# Chemistry of a helical minibinder on a STAS domain surface

## The target site

The target is a STAS domain-containing protein from unclassified Streptomyces, and the binder is a 94-residue helical minibinder. The site poses a mixed chemical problem. Greasy side chains (Phe46, Met50, Leu52, Met54, Val56, Leu84, Leu87) lie among glycines that offer little but backbone, and charged residues of both signs surround them: Glu13 and Asp48, but also Arg45, Lys60, Lys63 and Arg80. A binder must cover the greasy part without mismatching the charges.

Target sequence: MANGWTVVEANEEVDMAFAPLVQAAVVRRLAEGQRHFVLDLCGTRFLDSMGLGMIVAITKHIKTGHGSLRIACADKWLLRVFSLGGLRHVYSFHDSVEQAIAQSPGTSTWPVRSATGHS

Starting binder sequence: NKEVRRDFIQEISEFFLKQLRKAKSAEELKKMFNLTEEERKEKVKKLKKEFKKERKEEEEEEISEEEADRIFTEFVNDFYEKSPDFAIDFFELQ

Predicted structure:
């Protein structure tokens, strides 16, 4: 753990083959009592809708456990995938893991659901 | 080549995400995932046709039309088979 955050490093390609491994890792760490996660996409060069589905699934698991999730990602091509999925405002996005973990989680909550929650 | 295939899969992914966002309710999304095999095959054909209309074309010259069709069909079938709960979770996060 780093500054109260559990950093989960994603693969270069985040797709259907990768998704079960990351989801299992998050579920296991929730069972161990970890609640505050950073998904590290800084080394990721490809993200498709299957990979996005995995991120949605771990979001549900983390929310059920009353935890929080931040995403380390600055690549505008990857951020475009979140935008197309309507999820750009669901997560707190950070340029690096170092920036994402700079403040401890404290009483972390999800970012406020913004006024862009419509289709 | 790998990069061309990856870019094409990303185009399919973006198109599919746009289709999912057209749903106005979780029930509408569930309906998209509660198809019989025959209904799913017909849906895949319709989505493929719409995808080809939306493409600005010419990039696919490096992938044969036959290979492009195969990749598209496999992607959509895999999504329907592997992500039955995704629709509900996706809508609830919106």
């Amino acid at each position: 753990m780093a500054n109260g955050w559990t950093v989960v490093e994603a693969n270069e390609e985040v797709d259907m083959a990768f998704a079960p491994l990351v989801q299992a890792a998050v579920v296991r760490r929730l069972a161990e009592g970890q609640r505050h996660f950073v998904l590290d996409l800084c080394g990721t060069r490809f993200l498709d809708s299957m990979g996005l589905g995995m991120i949605v699934a771990i979001t549900k698991h983390i929310k059920t456990g009353h935890g929080s999730l931040r995403i380390a990602c600055a690549d505008k091509w990857l951020l475009r995938v979140f935008s197309l999925g309507g999820l750009r405002h669901v997560y707190s996005f950070h340029d690096s893991v170092e920036q994402a973990i700079a403040q401890s989680p404290g009483t972390s909550t999800w970012p406020v659901r913004s006024a862009t929650g419509h289709s | 080549n790998k990069e061309v295939r990856r870019d094409f899969i990303q185009e399919i992914s973006e198109f599919f995400l746009k289709q999912l966002r057209k749903a106005k309710s979780a029930e509408e999304l569930k309906k998209m995932f509660n198809l019989t095999e025959e209904e799913r095959k017909e849906k895949v054909k319709k989505l493929k046709k719409e995808f080809k209309k939306e493409r600005k074309e010419e990039e696919e010259e490096e992938i044969s039309e036959e290979e492009a069709d195969r990749i598209f069909t496999e992607f959509v079938n895999d999504f329907y088979e592997k992500s039955p709960d995704f629709a509900i979770d996706f809508f609830e996060l919106q």

Helix 1 and helix 4 of the binder face the target. Each variant is compared with the template, meaning the best design so far, and replaces it only if predicted to bind better. Every gain, loss and tie below is a computed estimate, as are the structures; none is a measurement.

## Helix 1 and the aromatic face of helix 4

The first variant combines arginine 6 to leucine, phenylalanine 75 to arginine and phenylalanine 79 to leucine. In the template, Arg6 on helix 1 lies against the target's Phe46, close to the like charge of Arg45. Phe75 and Phe79 on helix 4 cover Met50, and Phe79 also touches Ser49. For this variant, the predicted strength of binding shrinks by a wide margin, and the template stays. The model finds no reliable placement, so no new contacts can be read. Lost aromatic surface over Met50 may contribute, but the mutations are not separated.

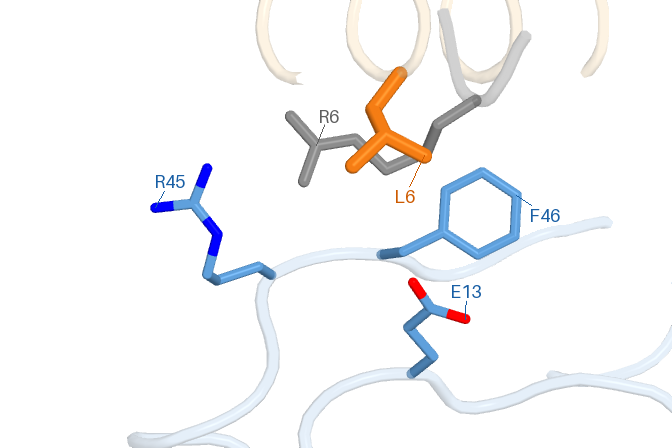
Arginine 6 to leucine, with the old side chain in gray, the new one in orange, and the target's Glu13, Arg45 and Phe46 in blue. Only one of the repeated predictions is pictured each time, with dashes for its possible hydrogen bonds; the text counts only contacts that most of the models share.

The next variant carries arginine 6 to methionine, glutamine 10 to asparagine, lysine 18 to glutamate and phenylalanine 75 to leucine. Arg6 and Phe75 have the contacts just described. On helix 1, Gln10 only brushes the target's Phe46, Leu47 and Val81, and Lys18 only brushes Leu84. Relative to the template, this combination is predicted to bind far worse, and it is set aside. Its position on the target is again unresolved, and nothing shows which of the four mutations matters most.

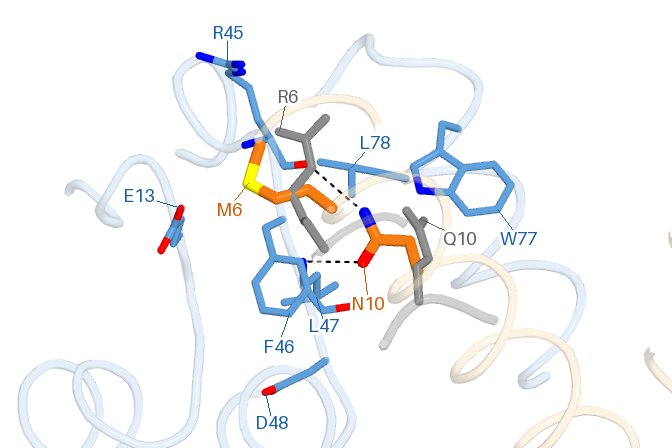
Glutamine 10 to asparagine and arginine 6 to methionine, near the target's Glu13, Arg45, Phe46, Leu47, Asp48, Trp77 and Leu78.

Four other mutations come together next: glutamine 10 to phenylalanine, serine 13 to alanine, glutamate 14 to asparagine and phenylalanine 86 to arginine. Ser13 sits against the target's Asp48 and hydrogen-bonds to the backbone of Ser49. Glu14 forms a salt bridge with Arg80 and touches Leu84, while Phe86 on helix 4 covers Gly53 and Val56. The variant looks like a much worse binder than the template in the prediction, and the template is kept. No trustworthy pose emerges. A charged side chain facing Val56 is one plausible problem, though the other three changes could matter as much.

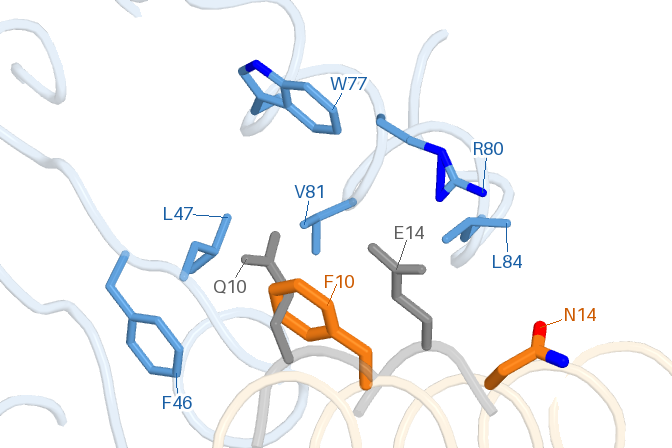
Glutamine 10 to phenylalanine and glutamate 14 to asparagine, laid onto the earlier design's pose, with the target's Phe46, Leu47, Trp77, Arg80, Val81 and Leu84.

## Loop positions and the rims of the two helices

Lysine 24 to glutamine is a single mutation in a binder loop, where the lysine has no steady contact with the target. Introduced into this binder, it is a neutral change for predicted binding, and the template stays. Gln24 also makes no steady contact. Elsewhere, Gln10 gains a hydrogen bond to the backbone of Leu47 and Phe90 reaches Leu87, while Phe86 loses Val56. The neutral result probably reflects a side chain that lies away from the interface.

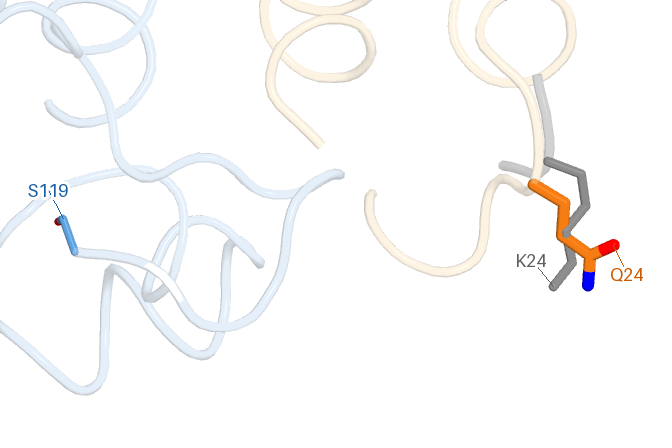
Lysine 24 to glutamine, with the target's Ser119.

Glutamine 94 to asparagine is examined in the binder's C-terminal loop. Gln94 hydrogen-bonds to the backbone of the target's Gly85 and rests on Gly86. Predicted binding is essentially unaffected, so the template does not change. Asn94 only grazes Gly85, Gly86, Leu87 and His89, and Asp78 loses its contact with Met16. The shorter side chain may explain the weaker contact, which seems to cost little here.

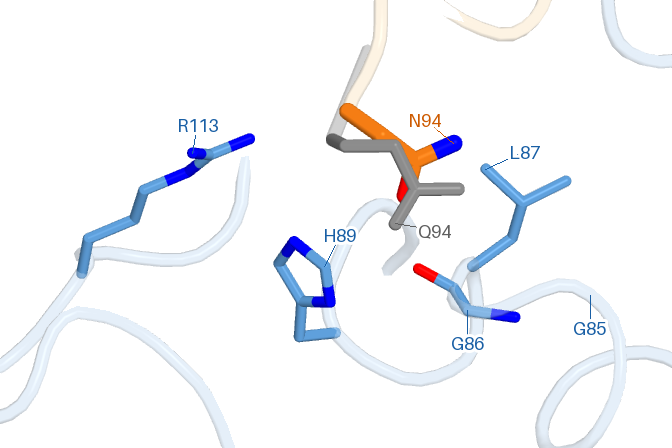
Glutamine 94 to asparagine, near the target's Gly85, Gly86, Leu87, His89 and Arg113.

A further variant joins arginine 6 to lysine, phenylalanine 79 to methionine and glutamate 92 to methionine. Arg6 touches the target's Phe46 near Arg45, Phe79 touches Ser49 and Met50, and Glu92 on helix 4 has no steady contact. Together, the mutations render the binder much less sticky toward the target in the prediction, and they are not carried forward. With no dependable pose, the contacts cannot explain the drop. Lysine keeps the positive charge at position 6, so loss of charge there is not the reason.

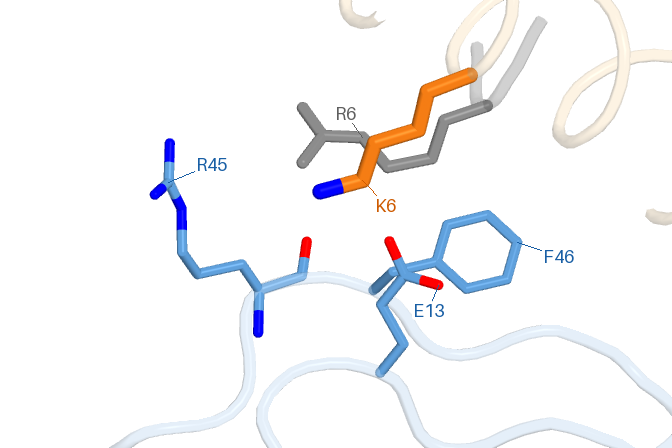
Arginine 6 to lysine, laid onto the earlier design's pose, with the target's Glu13, Arg45 and Phe46.

Lysine 82 to histidine lies on helix 4, where the lysine touches the target's Met16. For this variant, the predicted strength of binding persists, and the template stays. His82 keeps the Met16 contact. Gln10 gains a hydrogen bond to the backbone of Leu47 and Phe90 reaches Leu87, whereas Phe79 loses Ser49. Either side chain apparently serves beside Met16.

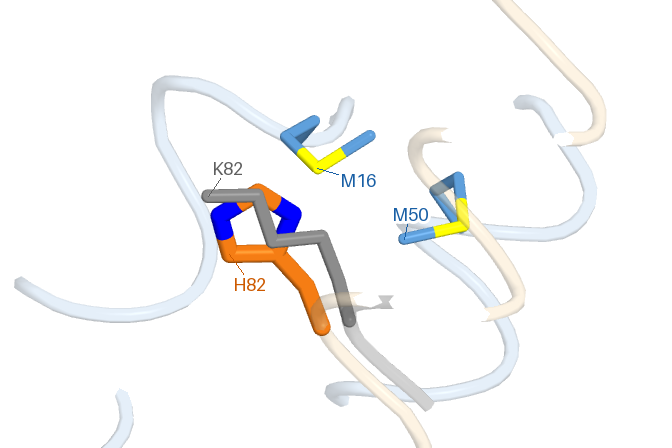
Lysine 82 to histidine, with the target's Met16 and Met50.

The following variant combines glutamine 10 to methionine, lysine 24 to histidine and glutamine 94 to leucine. Gln10 barely reaches the target, Lys24 does not reach it steadily, and Gln94 bonds to the backbone of Gly85 and rests on Gly86. Relative to the template, the variant is predicted to bind worse, and it is dropped. Its pose is too uncertain to yield contacts, and the responsible mutation cannot be singled out.

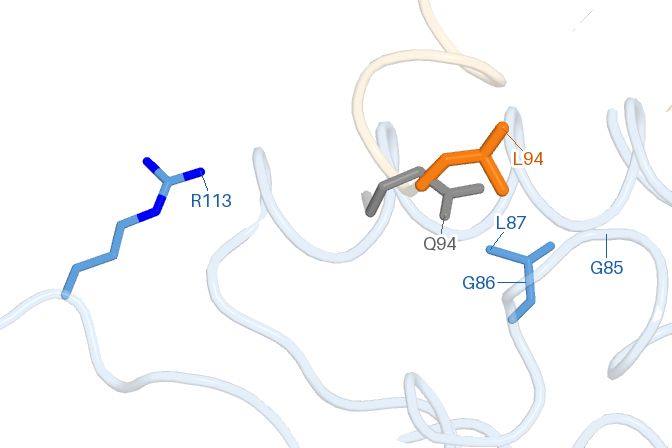
Glutamine 94 to leucine, near the target's Gly85, Gly86, Leu87 and Arg113.

Aspartate 7 to glutamate changes a helix 1 residue without steady target contact. The variant looks like neither a better nor a worse binder than the template in the prediction, so nothing is carried forward. Glu7 also stays clear of the target, while Phe90 gains Leu87 and Asp78 loses Met16. The mutation preserves the negative charge and lies off the interface, which probably explains the tie.

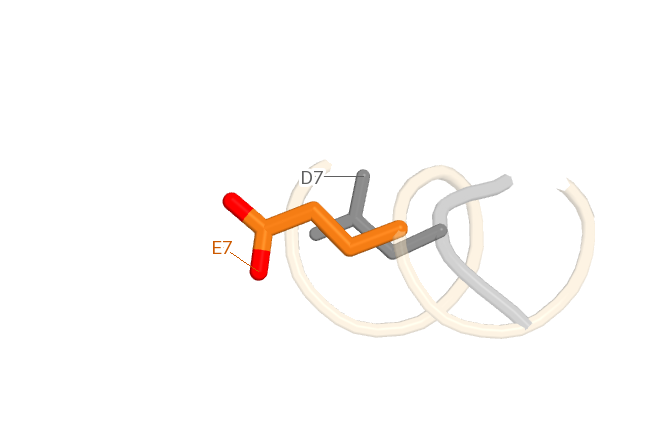
Aspartate 7 to glutamate, with no target residue close enough to be drawn.

## The C-terminal end of helix 4 and its helix 1 neighbors

Phenylalanine 90 to tryptophan lies near the end of helix 4, where the phenylalanine rests on the target's Gly85. Introduced into this binder, it is an improvement for predicted binding, and the variant becomes the new template. Trp90 touches Val56, Gly85 and Leu87 and hydrogen-bonds to the backbone of Gly85. Gln10 gains a hydrogen bond to the backbone of Leu47, while Gln94 loses its own to Gly85. The likely advantage is a larger aromatic surface that can also hydrogen-bond.

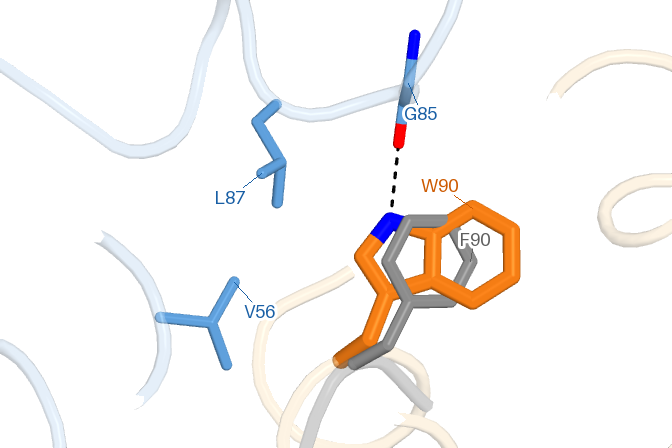
Phenylalanine 90 to tryptophan, with the target's Val56, Gly85 and Leu87.

Glutamine 10 to arginine is tested alone on the tryptophan-bearing template. Gln10 now touches the target's Phe46 and hydrogen-bonds to the backbone of Leu47. Predicted binding is about the same with the mutation, and the template stays. Arg10 keeps Phe46 but not the hydrogen bond. Gln94 gains a hydrogen bond to the backbone of Gly86, and its own backbone bonds to Arg113. These gains may offset the loss.

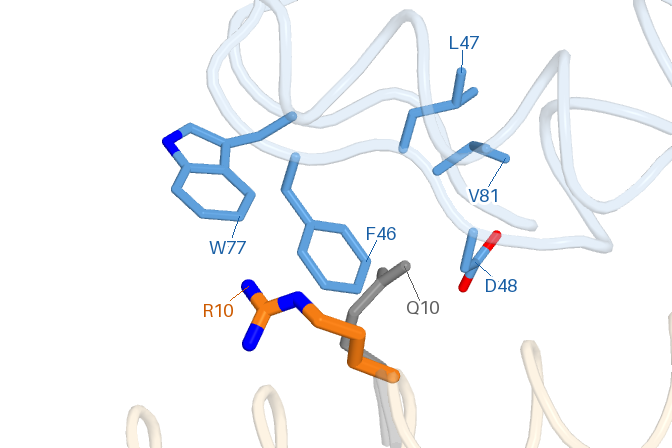
Glutamine 10 to arginine, near the target's Phe46, Leu47, Asp48, Trp77 and Val81.

Next come isoleucine 9 to methionine, arginine 21 to serine and phenylalanine 86 to threonine. Ile9 on helix 1 grazes the target's Phe46 and Asp48. Arg21, farther along that helix, hydrogen-bonds to the backbone of Ser83 and touches Gly85 and Gly86. Phe86 covers Gly53 and Val56. The three mutations render the binder less sticky toward the target in the prediction, and the template is retained. Met9 grazes only Met16, Ser21 grazes only Leu84, and Thr86 keeps both of its contacts. Trp90 gains Leu52 and Gly53 but loses Gly85, Leu93 gains Lys63, and Gln10 loses its hydrogen bond. The cause cannot be assigned to one mutation.

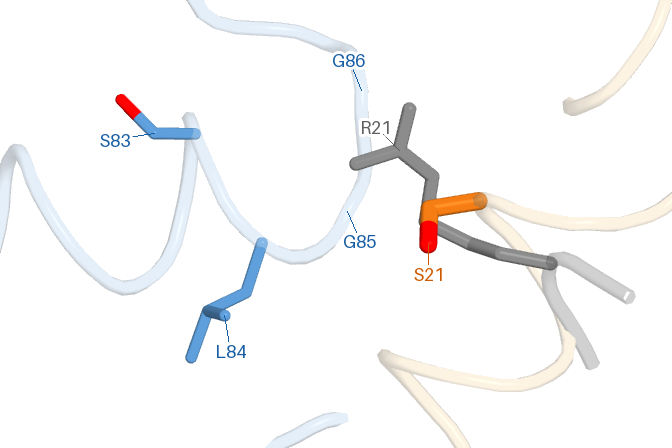
Arginine 21 to serine, with the target's Ser83, Leu84, Gly85 and Gly86.

Leucine 93 to asparagine changes the last helix 4 residue that packs on the target, where it touches Val56, Thr59 and Val90. For this variant, the predicted strength of binding shrinks greatly, and the template stays. No confident placement remains to be read. A polar side chain probably suits this greasy contact poorly.

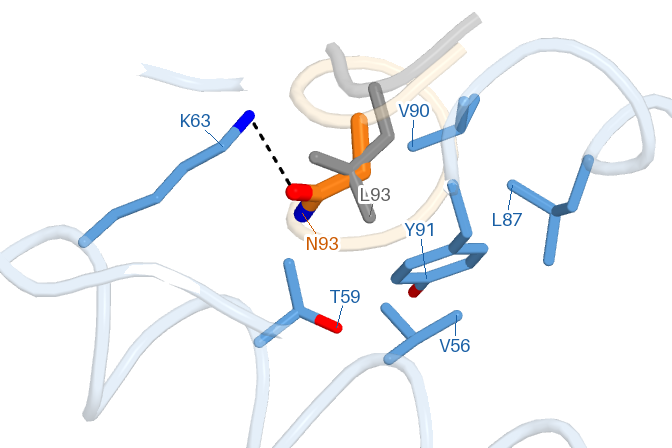
Leucine 93 to asparagine, near the target's Val56, Thr59, Lys63, Leu87, Val90 and Tyr91.

Leucine 93 to alanine tests the same position and the same contacts. Relative to the template, it is predicted to bind worse, though the drop is smaller than with asparagine, and it is not adopted. Ala93 merely grazes Val56, Leu87 and Val90. Gln10 loses Phe46, Arg21 loses Gly85 and Asp89 loses Lys60. Alanine is nonpolar but probably too small to fill the leucine's place.

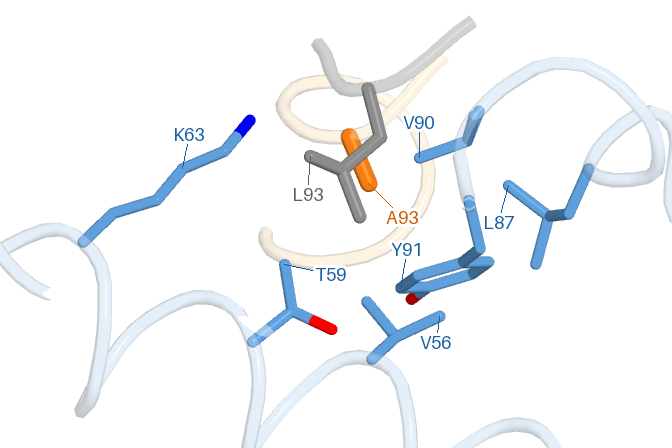
Leucine 93 to alanine, near the target's Val56, Thr59, Lys63, Leu87, Val90 and Tyr91.

## Serine 13, position 83 and the paired helices

Serine 13 to aspartate is a single mutation on helix 1, where the serine lies against the target's Asp48 and hydrogen-bonds to the backbone of Ser49. The variant looks like a far worse binder than the template in the prediction, so the serine stays. No reliable pose is available. The probable reason is charge: the mutation sets a second negative group beside Asp48.

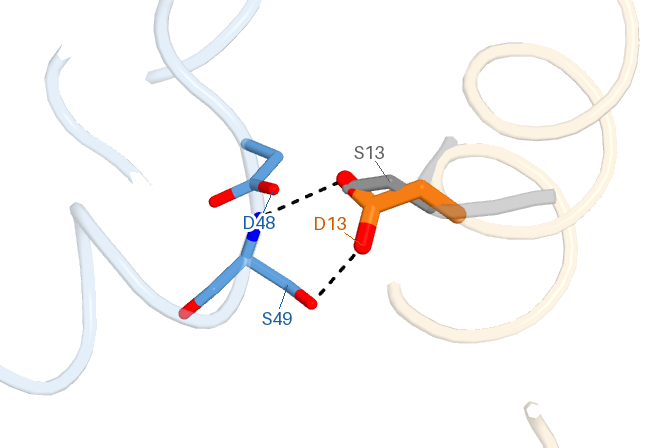
Serine 13 to aspartate, with the target's Asp48 and Ser49.

Phenylalanine 16 to leucine, leucine 20 to isoleucine and serine 83 to phenylalanine come together next. The first two lie on helix 1 and the third on helix 4, and none of the original residues touches the target steadily. Introduced into this binder, the set is a large improvement for predicted binding, and it becomes the new template. Leu16 and Ile20 remain off the target, whereas Phe83 covers Met50. Phe86 also reaches Met54, and Asp78 loses Met16. Added aromatic surface over Met50 is a plausible source of the gain, but the other two mutations may contribute.

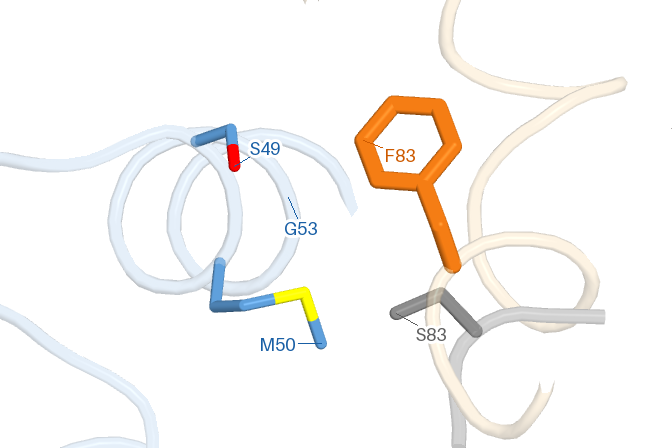
Serine 83 to phenylalanine, with the target's Ser49, Met50 and Gly53.

Another combination brings arginine 6 to valine, isoleucine 9 to valine, phenylalanine 86 to leucine and leucine 93 to isoleucine. In the current template, Arg6 forms a salt bridge with the target's Glu13 and touches Phe46 near Arg45, and Ile9 also touches Phe46. Phe86 covers Gly53, Met54 and Ala57, while Leu93 covers Val56, Thr59 and Val90. Predicted binding is strongly diminished, and the template stays. Val6 keeps only Phe46, Val9 merely grazes Phe46 and Asp48, and Leu86 keeps only Gly53. Ile93 touches Val56, Thr59, Lys60 and Leu87, and its backbone hydrogen-bonds to Lys63. Smaller side chains at 6, 9 and 86 leave less contact, a likely but unseparated cause.

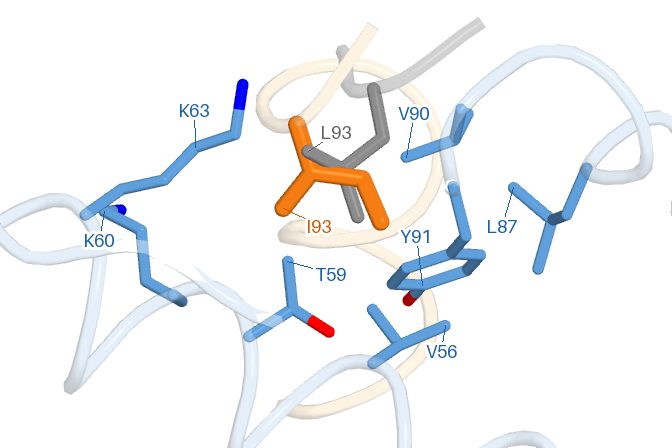
Leucine 93 to isoleucine, near the target's Val56, Thr59, Lys60, Lys63, Leu87, Val90 and Tyr91.

The next variant combines glutamine 10 to arginine, arginine 21 to glycine, alanine 26 to lysine and lysine 82 to histidine. Gln10 touches Phe46 and hydrogen-bonds to the backbone of Leu47. Arg21 bonds to the backbone of Ser83 and Leu84 and rests on Gly85 and Gly86. Ala26 on helix 2 touches nothing steadily, and Lys82 touches Met16 and Met50. Together, the mutations render the binder stickier toward the target in the prediction, and the variant becomes the template. Arg10 keeps Phe46, His82 keeps both methionines, and Gly21 and Lys26 have no steady contact. Glu14 now packs against Arg80, and Lys18 against Leu84. The contacts do not show which mutation brings the gain.

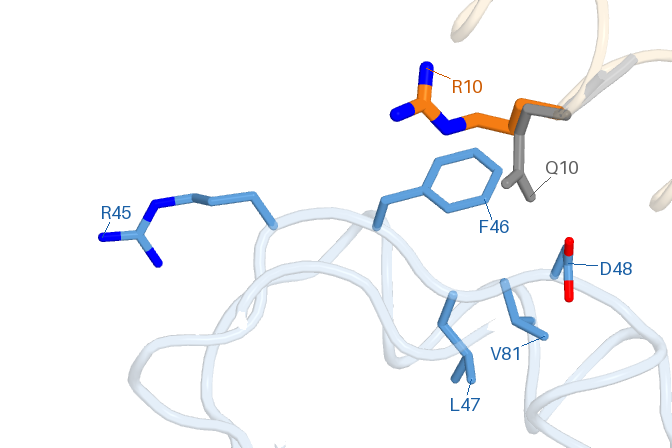
Glutamine 10 to arginine, near the target's Arg45, Phe46, Leu47, Asp48 and Val81.

## The final design and what this target wants

That last variant is the overall best, predicted to bind far better than the starting design, with a confidently modelled interface.

Final binder sequence: NKEVRRDFIREISEFLLKQIGKAKSKEELKKMFNLTEEERKEKVKKLKKEFKKERKEEEEEEISEEEADRIFTEFVNDFYEHFPDFAIDWFELQ

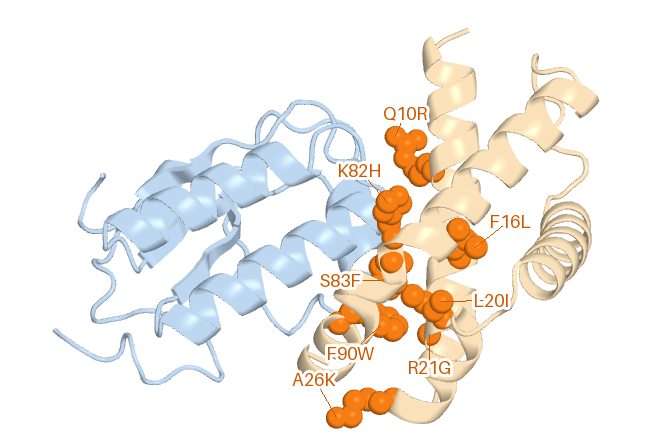
The whole final complex, with the target in pale blue, the binder in pale orange, and the side chains that differ from the start as orange spheres.

The predictions favor a binder that lays a greasy, largely aromatic face of helix 4 across the target. The clearest evidence is at position 90, where tryptophan alone improves on phenylalanine over Val56, Gly85 and Leu87. Position 93 wants a side chain that is both nonpolar and large enough: asparagine and alanine each fail there alone in the predictions, while isoleucine was tried only in company. Phenylalanine at 83 fits Met50 well, although it arrived with two other mutations. Replacements of Phe75, Phe79 and Phe86 always accompany predicted losses, but never singly, so keeping these aromatics is prudent rather than proven.

On helix 1, position 13 favors a small, uncharged serine beside Asp48, and aspartate there is the clearest charge mismatch to avoid. Arg6 and Glu14 pair with Glu13 and Arg80 in the final model. Their replacements appear only in losing combinations, so their separate worth remains uncertain. Position 10 accepts glutamine or arginine against Phe46, and position 82 accepts lysine or histidine beside Met16. Arg21 is not essential in every setting, since the final design has glycine there, although serine belongs to a losing set. The conservative changes tried alone at positions 7 and 24, which face away from the target, have little predicted effect.